Biochemist: The target is an ANR family transcriptional regulator from Budvicia aquatica, possibly just one domain, and the binder is a nanobody, numbered sequentially.

Target: MMSQRVLTWSGSNYSELARVAAEKERAHDWVEAITQWEQAAYMAKFPENRAWATARAEACRHRCAQTRRGLT

Starting nanobody: QVQLVESGGGLVQAGGSLRLSCAASGFLTSDAVMHWYRQAPGKEREWVAAILRSIGTTHYADSVKGRFTISRDNAKNTVYLQMNSLKPEDTAVYYCNVRDFDYGVGPRSYWGQGTQVTVSA

Co-folded model of the target and the binder:
């Protein structure tokens, strides 16, 4: 008997991933926020959500770079 | 409280060009994302393009890639949509939208009133 891959990406939809990503971004957890935003972009079904999540990841990378240089 | 005002719409022949503007008033973070959407009669609203204010990266819907260019002028708090090689199917009301990310309360979104673009054959 074989159960499998019934639990799929449908249980980790864009909205849930983006919500987690936003929580990490608000906490200035830049590395985790980038990861979660990129996952949200990958799972997005609508192009505007993909563009948004991609842009959020880019913004987090920018902030991360500023923090590492001591500019924040 | 952010207000958005679109302008630049009008009537143009197929193959022509128009440039839309969206001026924002009120406070936007440098990491806000400015968007253009459009809605043709009888159809659902469709996303067109986006630009991240801080570093200027752009994203486009497949239907407009190569014909439309989104840009911004942060000093004027304004985003533009240059529309070239226009086709009758580009006829729609074009809306400006901004999504900002307030680190205290999270995402916030604002819409303009729209500007009509009509492309005649």
């Amino acid at each position: 008997m074989m159960s499998q891959r019934v639990l799929t990406w449908s249980g980790s939809n864009y909205s849930e991933l983006a919500r987690v990503a936003a929580e990490k971004e608000r906490a200035h957890d830049w590395v985790e926020a980038i990861t979660q935003w990129e996952q949200a972009a990958y799972m997005a079904k609508f192009p505007e959500n993909r563009a948004w999540a991609t842009a959020r990841a880019e913004a987090c990378r920018h902030r991360c770079a500023q923090t590492r240089r001591g500019l924040t | 409280q952010v207000q958005l005002v679109e302008s630049g719409g009008g009537l143009v022949q197929a193959g022509g060009s128009l440039r839309l503007s969206c001026a924002a008033s009120g406070f936007l973070t440098s990491d806000a994302v400015m968007h253009w959407y459009r809605q043709a009669p009888g159809k659902e609203r469709e996303w067109v393009a986006a630009i991240l204010r801080s570093i200027g990266t752009t994203h486009y819907a497949d239907s407009v890639k190569g014909r439309f260019t989104i840009s911004r002028d942060n000093a004027k708090n304004t985003v533009y949509l240059q529309m070239n090689s226009l086709k009758p199917e580009d006829t729609a009301v074009y809306y400006c939208n901004v999504r900002d990310f307030d680190y205290g309360v999270g995402p916030r979104s604002y819409w303009g009133q729209g500007t009509q673009v009509t492309v005649s054959a």

Where is the site?

Structural biologist: On a helical surface comprising the target's Ala22, Glu25, Arg26, Trp37 and residues from Pro47 to Arg63. Every structure and binding effect here is computed, not measured.

Biochemist: Gain, loss or no change from S30E+T57S?

Structural biologist: A predicted gain, and this becomes the incumbent. In CDR1, Ser30 only grazes the target's Arg63, whereas the longer, acidic Glu30 packs against it and forms a salt bridge. In CDR2, Ser57 keeps threonine's hydrogen bond to the target's Glu58 but loses the packing. Neither substitution can be credited alone.

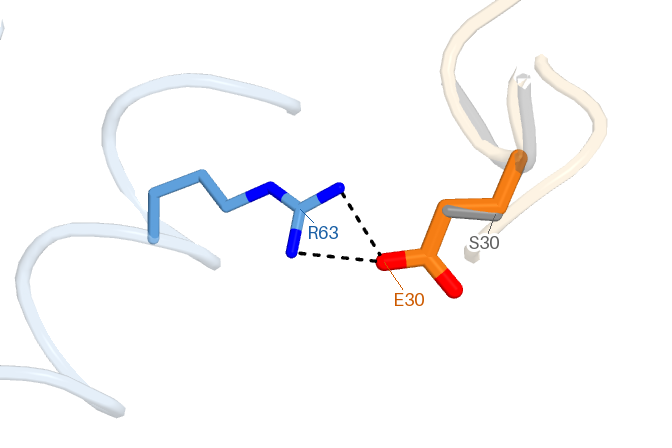
S30E beside the target's Arg63, with the old side chain gray, the new one orange and target residues blue. These views use one predicted model apiece and draw its polar contacts as dashes; the discussion ignores those that don't recur across predictions.

Biochemist: How does L52V+Y103F alter recognition?

Structural biologist: Predicted recognition worsens sharply, leaving no reliable pose. In the incumbent, CDR2's Leu52 rests on the target's Ala55, Glu58 and Ala59, while CDR3's Tyr103 skims Glu25, Arg26, His28 and Trp30. Shorter valine may underfill its patch, but the substitutions are confounded.

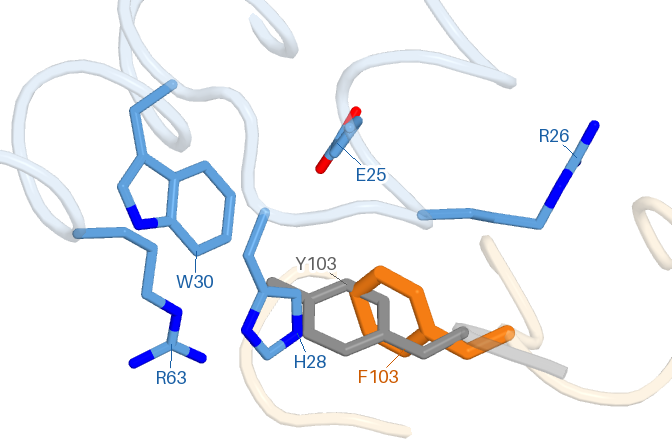
Y103F with the target's Glu25, Arg26, His28, Trp30 and Arg63.

Biochemist: Does D100A strengthen binding?

Structural biologist: No, predicted binding stays about the same. CDR3's Asp100 hardly reaches the target's Trp52, and alanine makes no lasting contact. The binder's Glu30 also lets go of Arg63, at no evident cost.

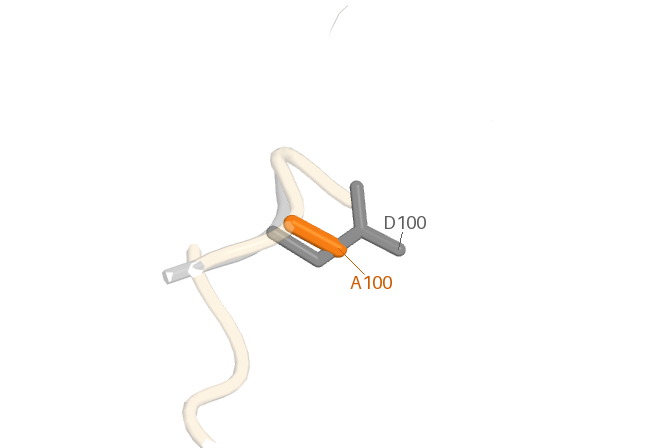
D100A, with no target residue close enough to draw.

Biochemist: Gain, loss or no change from R99D?

Structural biologist: A large predicted loss. Both side chains at this CDR3 position pack on the target's Trp52, though the binder's Leu52 loses Ala55. Arginine's length and positive charge may suit the aromatic ring and nearby Glu48 better than a short acid does.

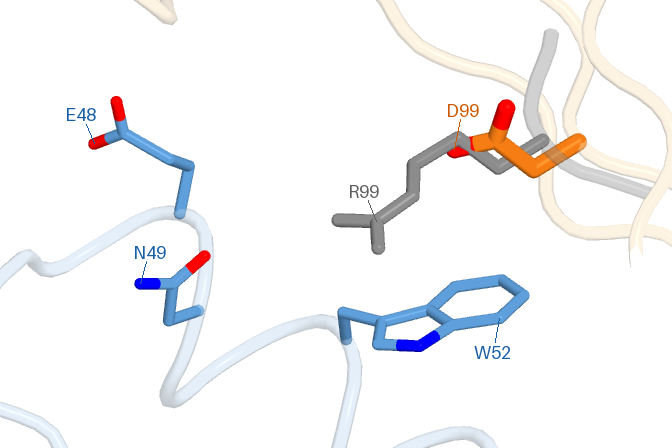
R99D with the target's Glu48, Asn49 and Trp52.

Biochemist: What does V33Y do to recognition?

Structural biologist: It is predicted to get much worse. CDR1's Val33 sits against the target's Trp52, and with tyrosine there is no dependable pose. The ring is probably too bulky.

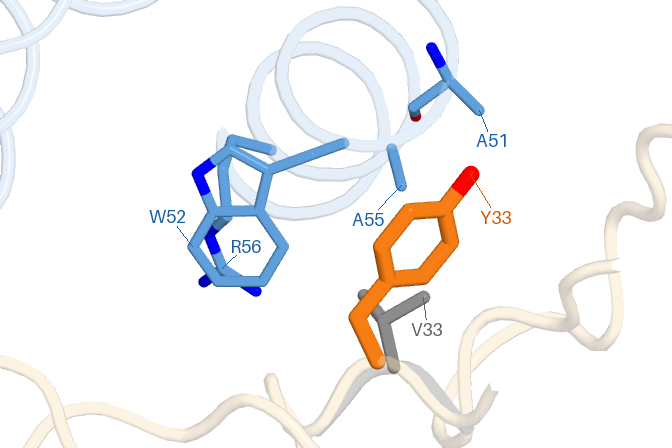
V33Y laid onto the earlier design's pose, with the target's Ala51, Trp52, Ala55 and Arg56.

Biochemist: Does S57I+D102R strengthen binding?

Structural biologist: No, predicted binding is far weaker, and the pose becomes uncertain. Isoleucine cannot make Ser57's hydrogen bond to the target's Glu58, and arginine replacing CDR3's Asp102 could repel the target's Arg26, which the aspartate just brushes. Either could be responsible.

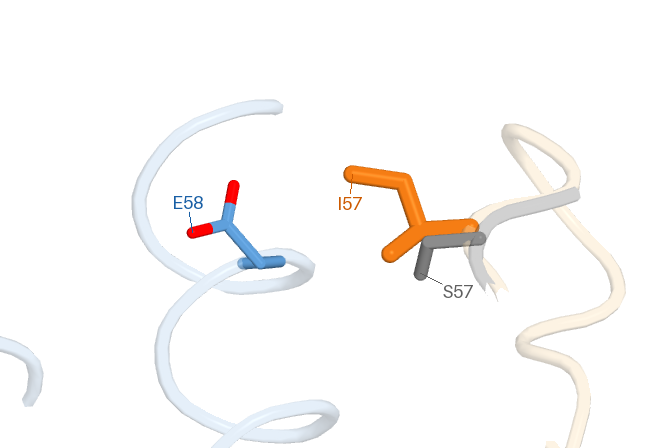
S57I beside the target's Glu58.

Biochemist: Gain, loss or no change from S57R?

Structural biologist: A large predicted loss, again without a trustworthy pose. Arginine could in principle pair with the target's Glu58, but it may be too long for the space where serine hydrogen-bonds.

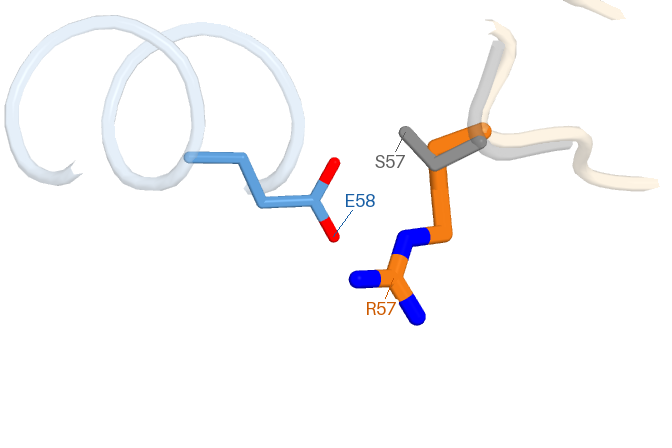
S57R beside the target's Glu58.

Biochemist: How does Y103S alter recognition?

Structural biologist: Predicted recognition improves, giving a new incumbent. Tyr103 lightly touches the target's Glu25, Arg26, His28 and Trp30; serine grazes only Arg26 and His28. The contacts don't explain the gain, though shedding a poorly seated ring might help the loop settle.

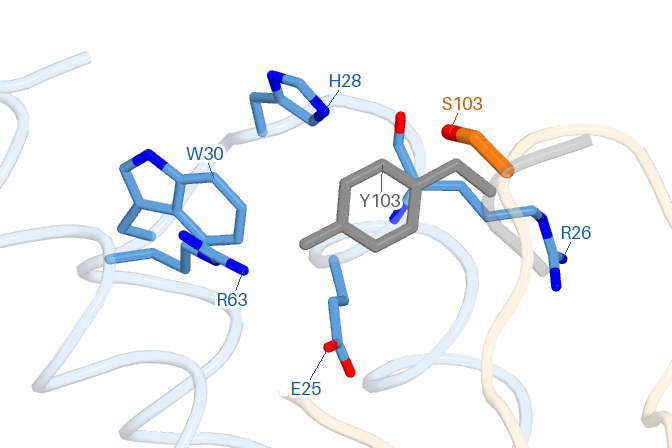
Y103S with the target's Glu25, Arg26, His28, Trp30 and Arg63.

Biochemist: Does S57N strengthen binding?

Structural biologist: No, predicted binding hardly changes, so serine stays. Asparagine keeps the hydrogen bond to the target's Glu58 and adds packing, and the binder's His59 also bonds to Glu58. Perhaps offsetting that, framework Tyr37 loses its hydrogen bond to the target's Glu48, and Glu30 its packing on Arg63.

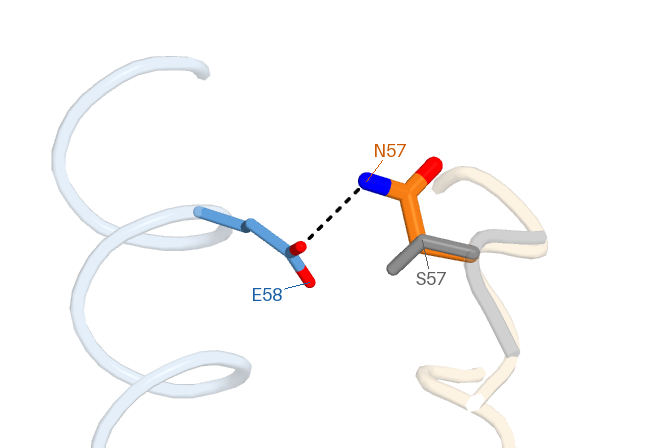
S57N beside the target's Glu58.

Biochemist: Gain, loss or no change from H59R?

Structural biologist: A large predicted loss. CDR2's His59 lies against the target's Ala51 and Thr54. Arginine keeps Ala51 and gains a salt bridge to Glu58, but gives up Thr54. The compact ring seems to fit better than a long, charged chain.

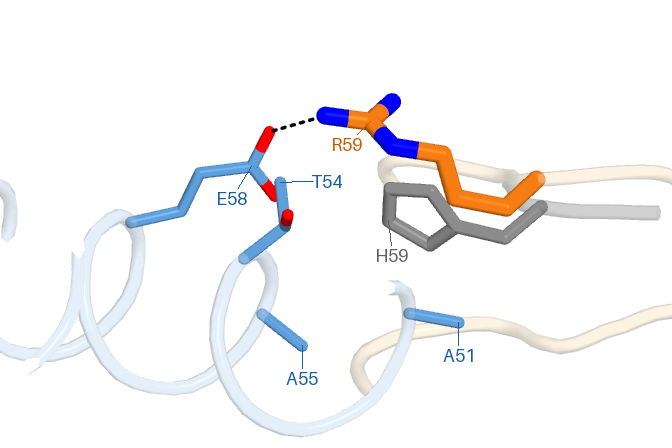
H59R with the target's Ala51, Thr54, Ala55 and Glu58.

Biochemist: How does F101I change recognition?

Structural biologist: It improves in the prediction, and this variant takes over as incumbent. CDR3's Phe101 packs on the target's Ala22, Glu25, Arg26 and Arg56; isoleucine keeps the first two and trades the arginines for Trp37. A branched aliphatic chain may fit this hydrophobic spot more snugly. The gain comes despite Glu30 losing its packing on Arg63, and the binder's Ile55 its packing on Glu58.

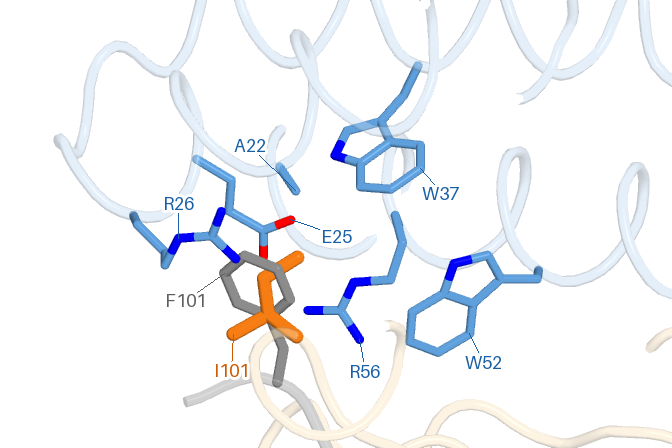
F101I with the target's Ala22, Glu25, Arg26, Trp37, Trp52 and Arg56.

Biochemist: Does D31S strengthen binding?

Structural biologist: No, predicted binding is about level, so aspartate remains. Serine loses this CDR1 residue's packing on the target's Ala59 and its salt bridge to Arg63, but keeps the backbone hydrogen bond to Arg56. The side chain appears dispensable, perhaps because the binder's Glu30 also pairs with Arg63.

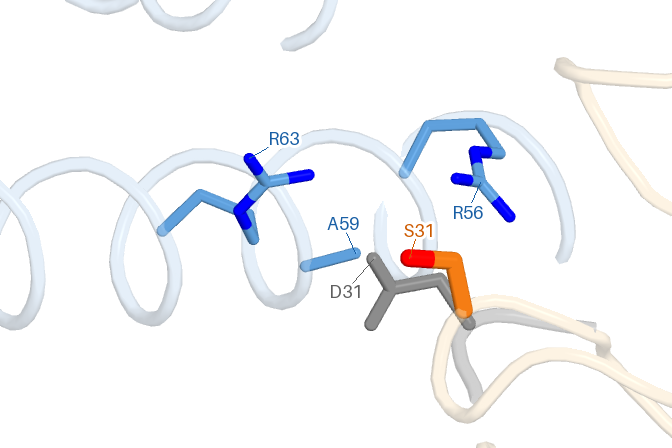
D31S with the target's Arg56, Ala59 and Arg63.

Biochemist: Gain, loss or no change from E30Y+R99P?

Structural biologist: A predicted loss. Tyr30 gives up the salt bridge to the target's Arg63 and only skims it and His62. Pro99, like arginine, packs on Trp52, but the binder's Tyr37 comes away from Glu48. The cost cannot be assigned to either substitution.

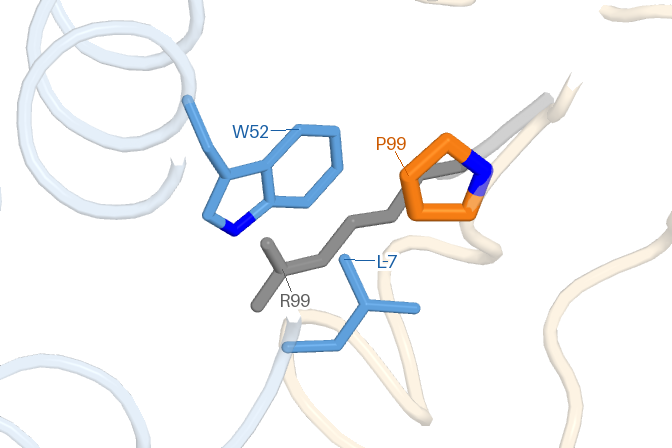
R99P, the old binder laid onto the new pose, with the target's Leu7 and Trp52.

Biochemist: How does V33M+D100I affect recognition?

Structural biologist: Predicted recognition is much worse. Met33 extends valine's Trp52 contact to the target's Ala51 and Ala55, while Ile100, like aspartate, only brushes Trp52. CDR3 gains contacts with Arg26 and Trp52, but the binder's Asp31 loses Ala59 and Arg63, and Tyr37 its bond to Glu48. Methionine may wedge the binder out of position, though it isn't isolated here.

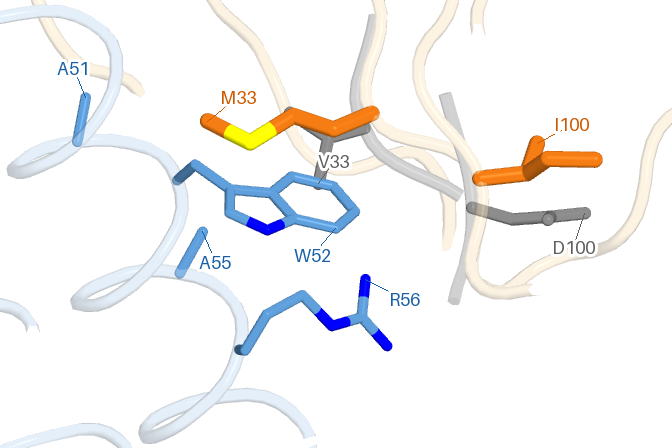
V33M+D100I with the target's Ala51, Trp52, Ala55 and Arg56.

Biochemist: Does D100W strengthen binding?

Structural biologist: No, predicted binding is much the same. Tryptophan merely grazes the target's Trp52, as aspartate does, plus Arg56. The binder's Val33 gains Ala55, and Ile101 swaps Ala22 for Arg26 and Trp52. With alanine also tolerated, position 100 seems to contribute little.

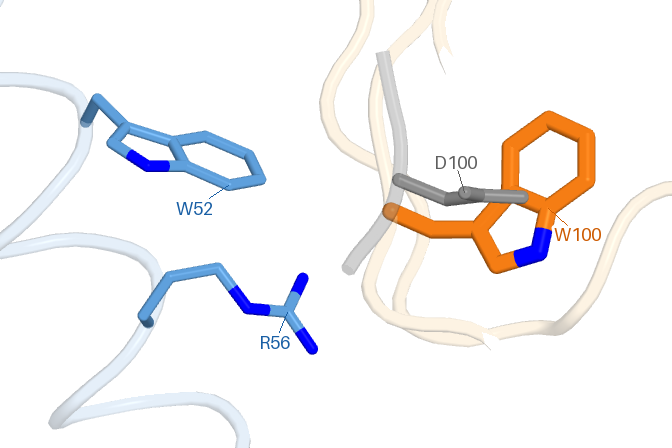
D100W with the target's Trp52 and Arg56.

Biochemist: Gain, loss or no change from H59K?

Structural biologist: A predicted loss. Lysine keeps the packing on the target's Ala51 and Thr54 and replaces the hydrogen bond His59 now makes to Glu58 with a salt bridge. As with arginine, the charge pair may not repay losing the rigid ring.

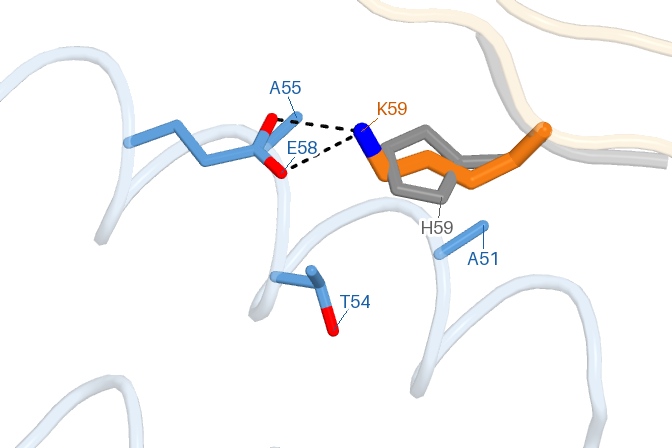
H59K with the target's Ala51, Thr54, Ala55 and Glu58.

Biochemist: Which design is best overall?

Structural biologist: The one carrying S30E+T57S+F101I+Y103S. It is predicted to bind far better than the starting nanobody, with a confidently modelled interface.

Its sequence: QVQLVESGGGLVQAGGSLRLSCAASGFLTEDAVMHWYRQAPGKEREWVAAILRSIGSTHYADSVKGRFTISRDNAKNTVYLQMNSLKPEDTAVYYCNVRDIDSGVGPRSYWGQGTQVTVSA

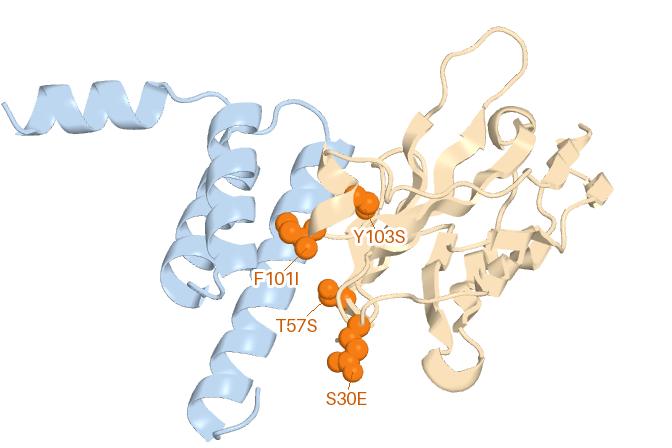
The final complex, target pale blue and binder pale orange, with side chains that differ from the start as orange spheres.

Biochemist: So what does this target want from a binder?

Structural biologist: The predictions favor close fit over extra contacts. On the binder, that means compact Val33 and long, basic Arg99 against the target's Trp52, branched Ile101 against Ala22, Glu25 and Trp37, and serine rather than tyrosine at 103. The target's Glu58 suits small, neutral hydrogen-bonding partners: serine or asparagine at 57, and histidine at 59. Its Arg63 pairs with acids at 30 and 31, though the latter is replaceable, and position 100 is permissive.

The binder's Tyr37 and Trp47 around Glu48, Leu52 on Glu58 and Ala59, and Ile55 on His62 complete the modelled interface, although none is varied alone. The predictions argue against bulk at 33, an acid at 99, and long cations at 57 or 59, even where they offer a salt bridge.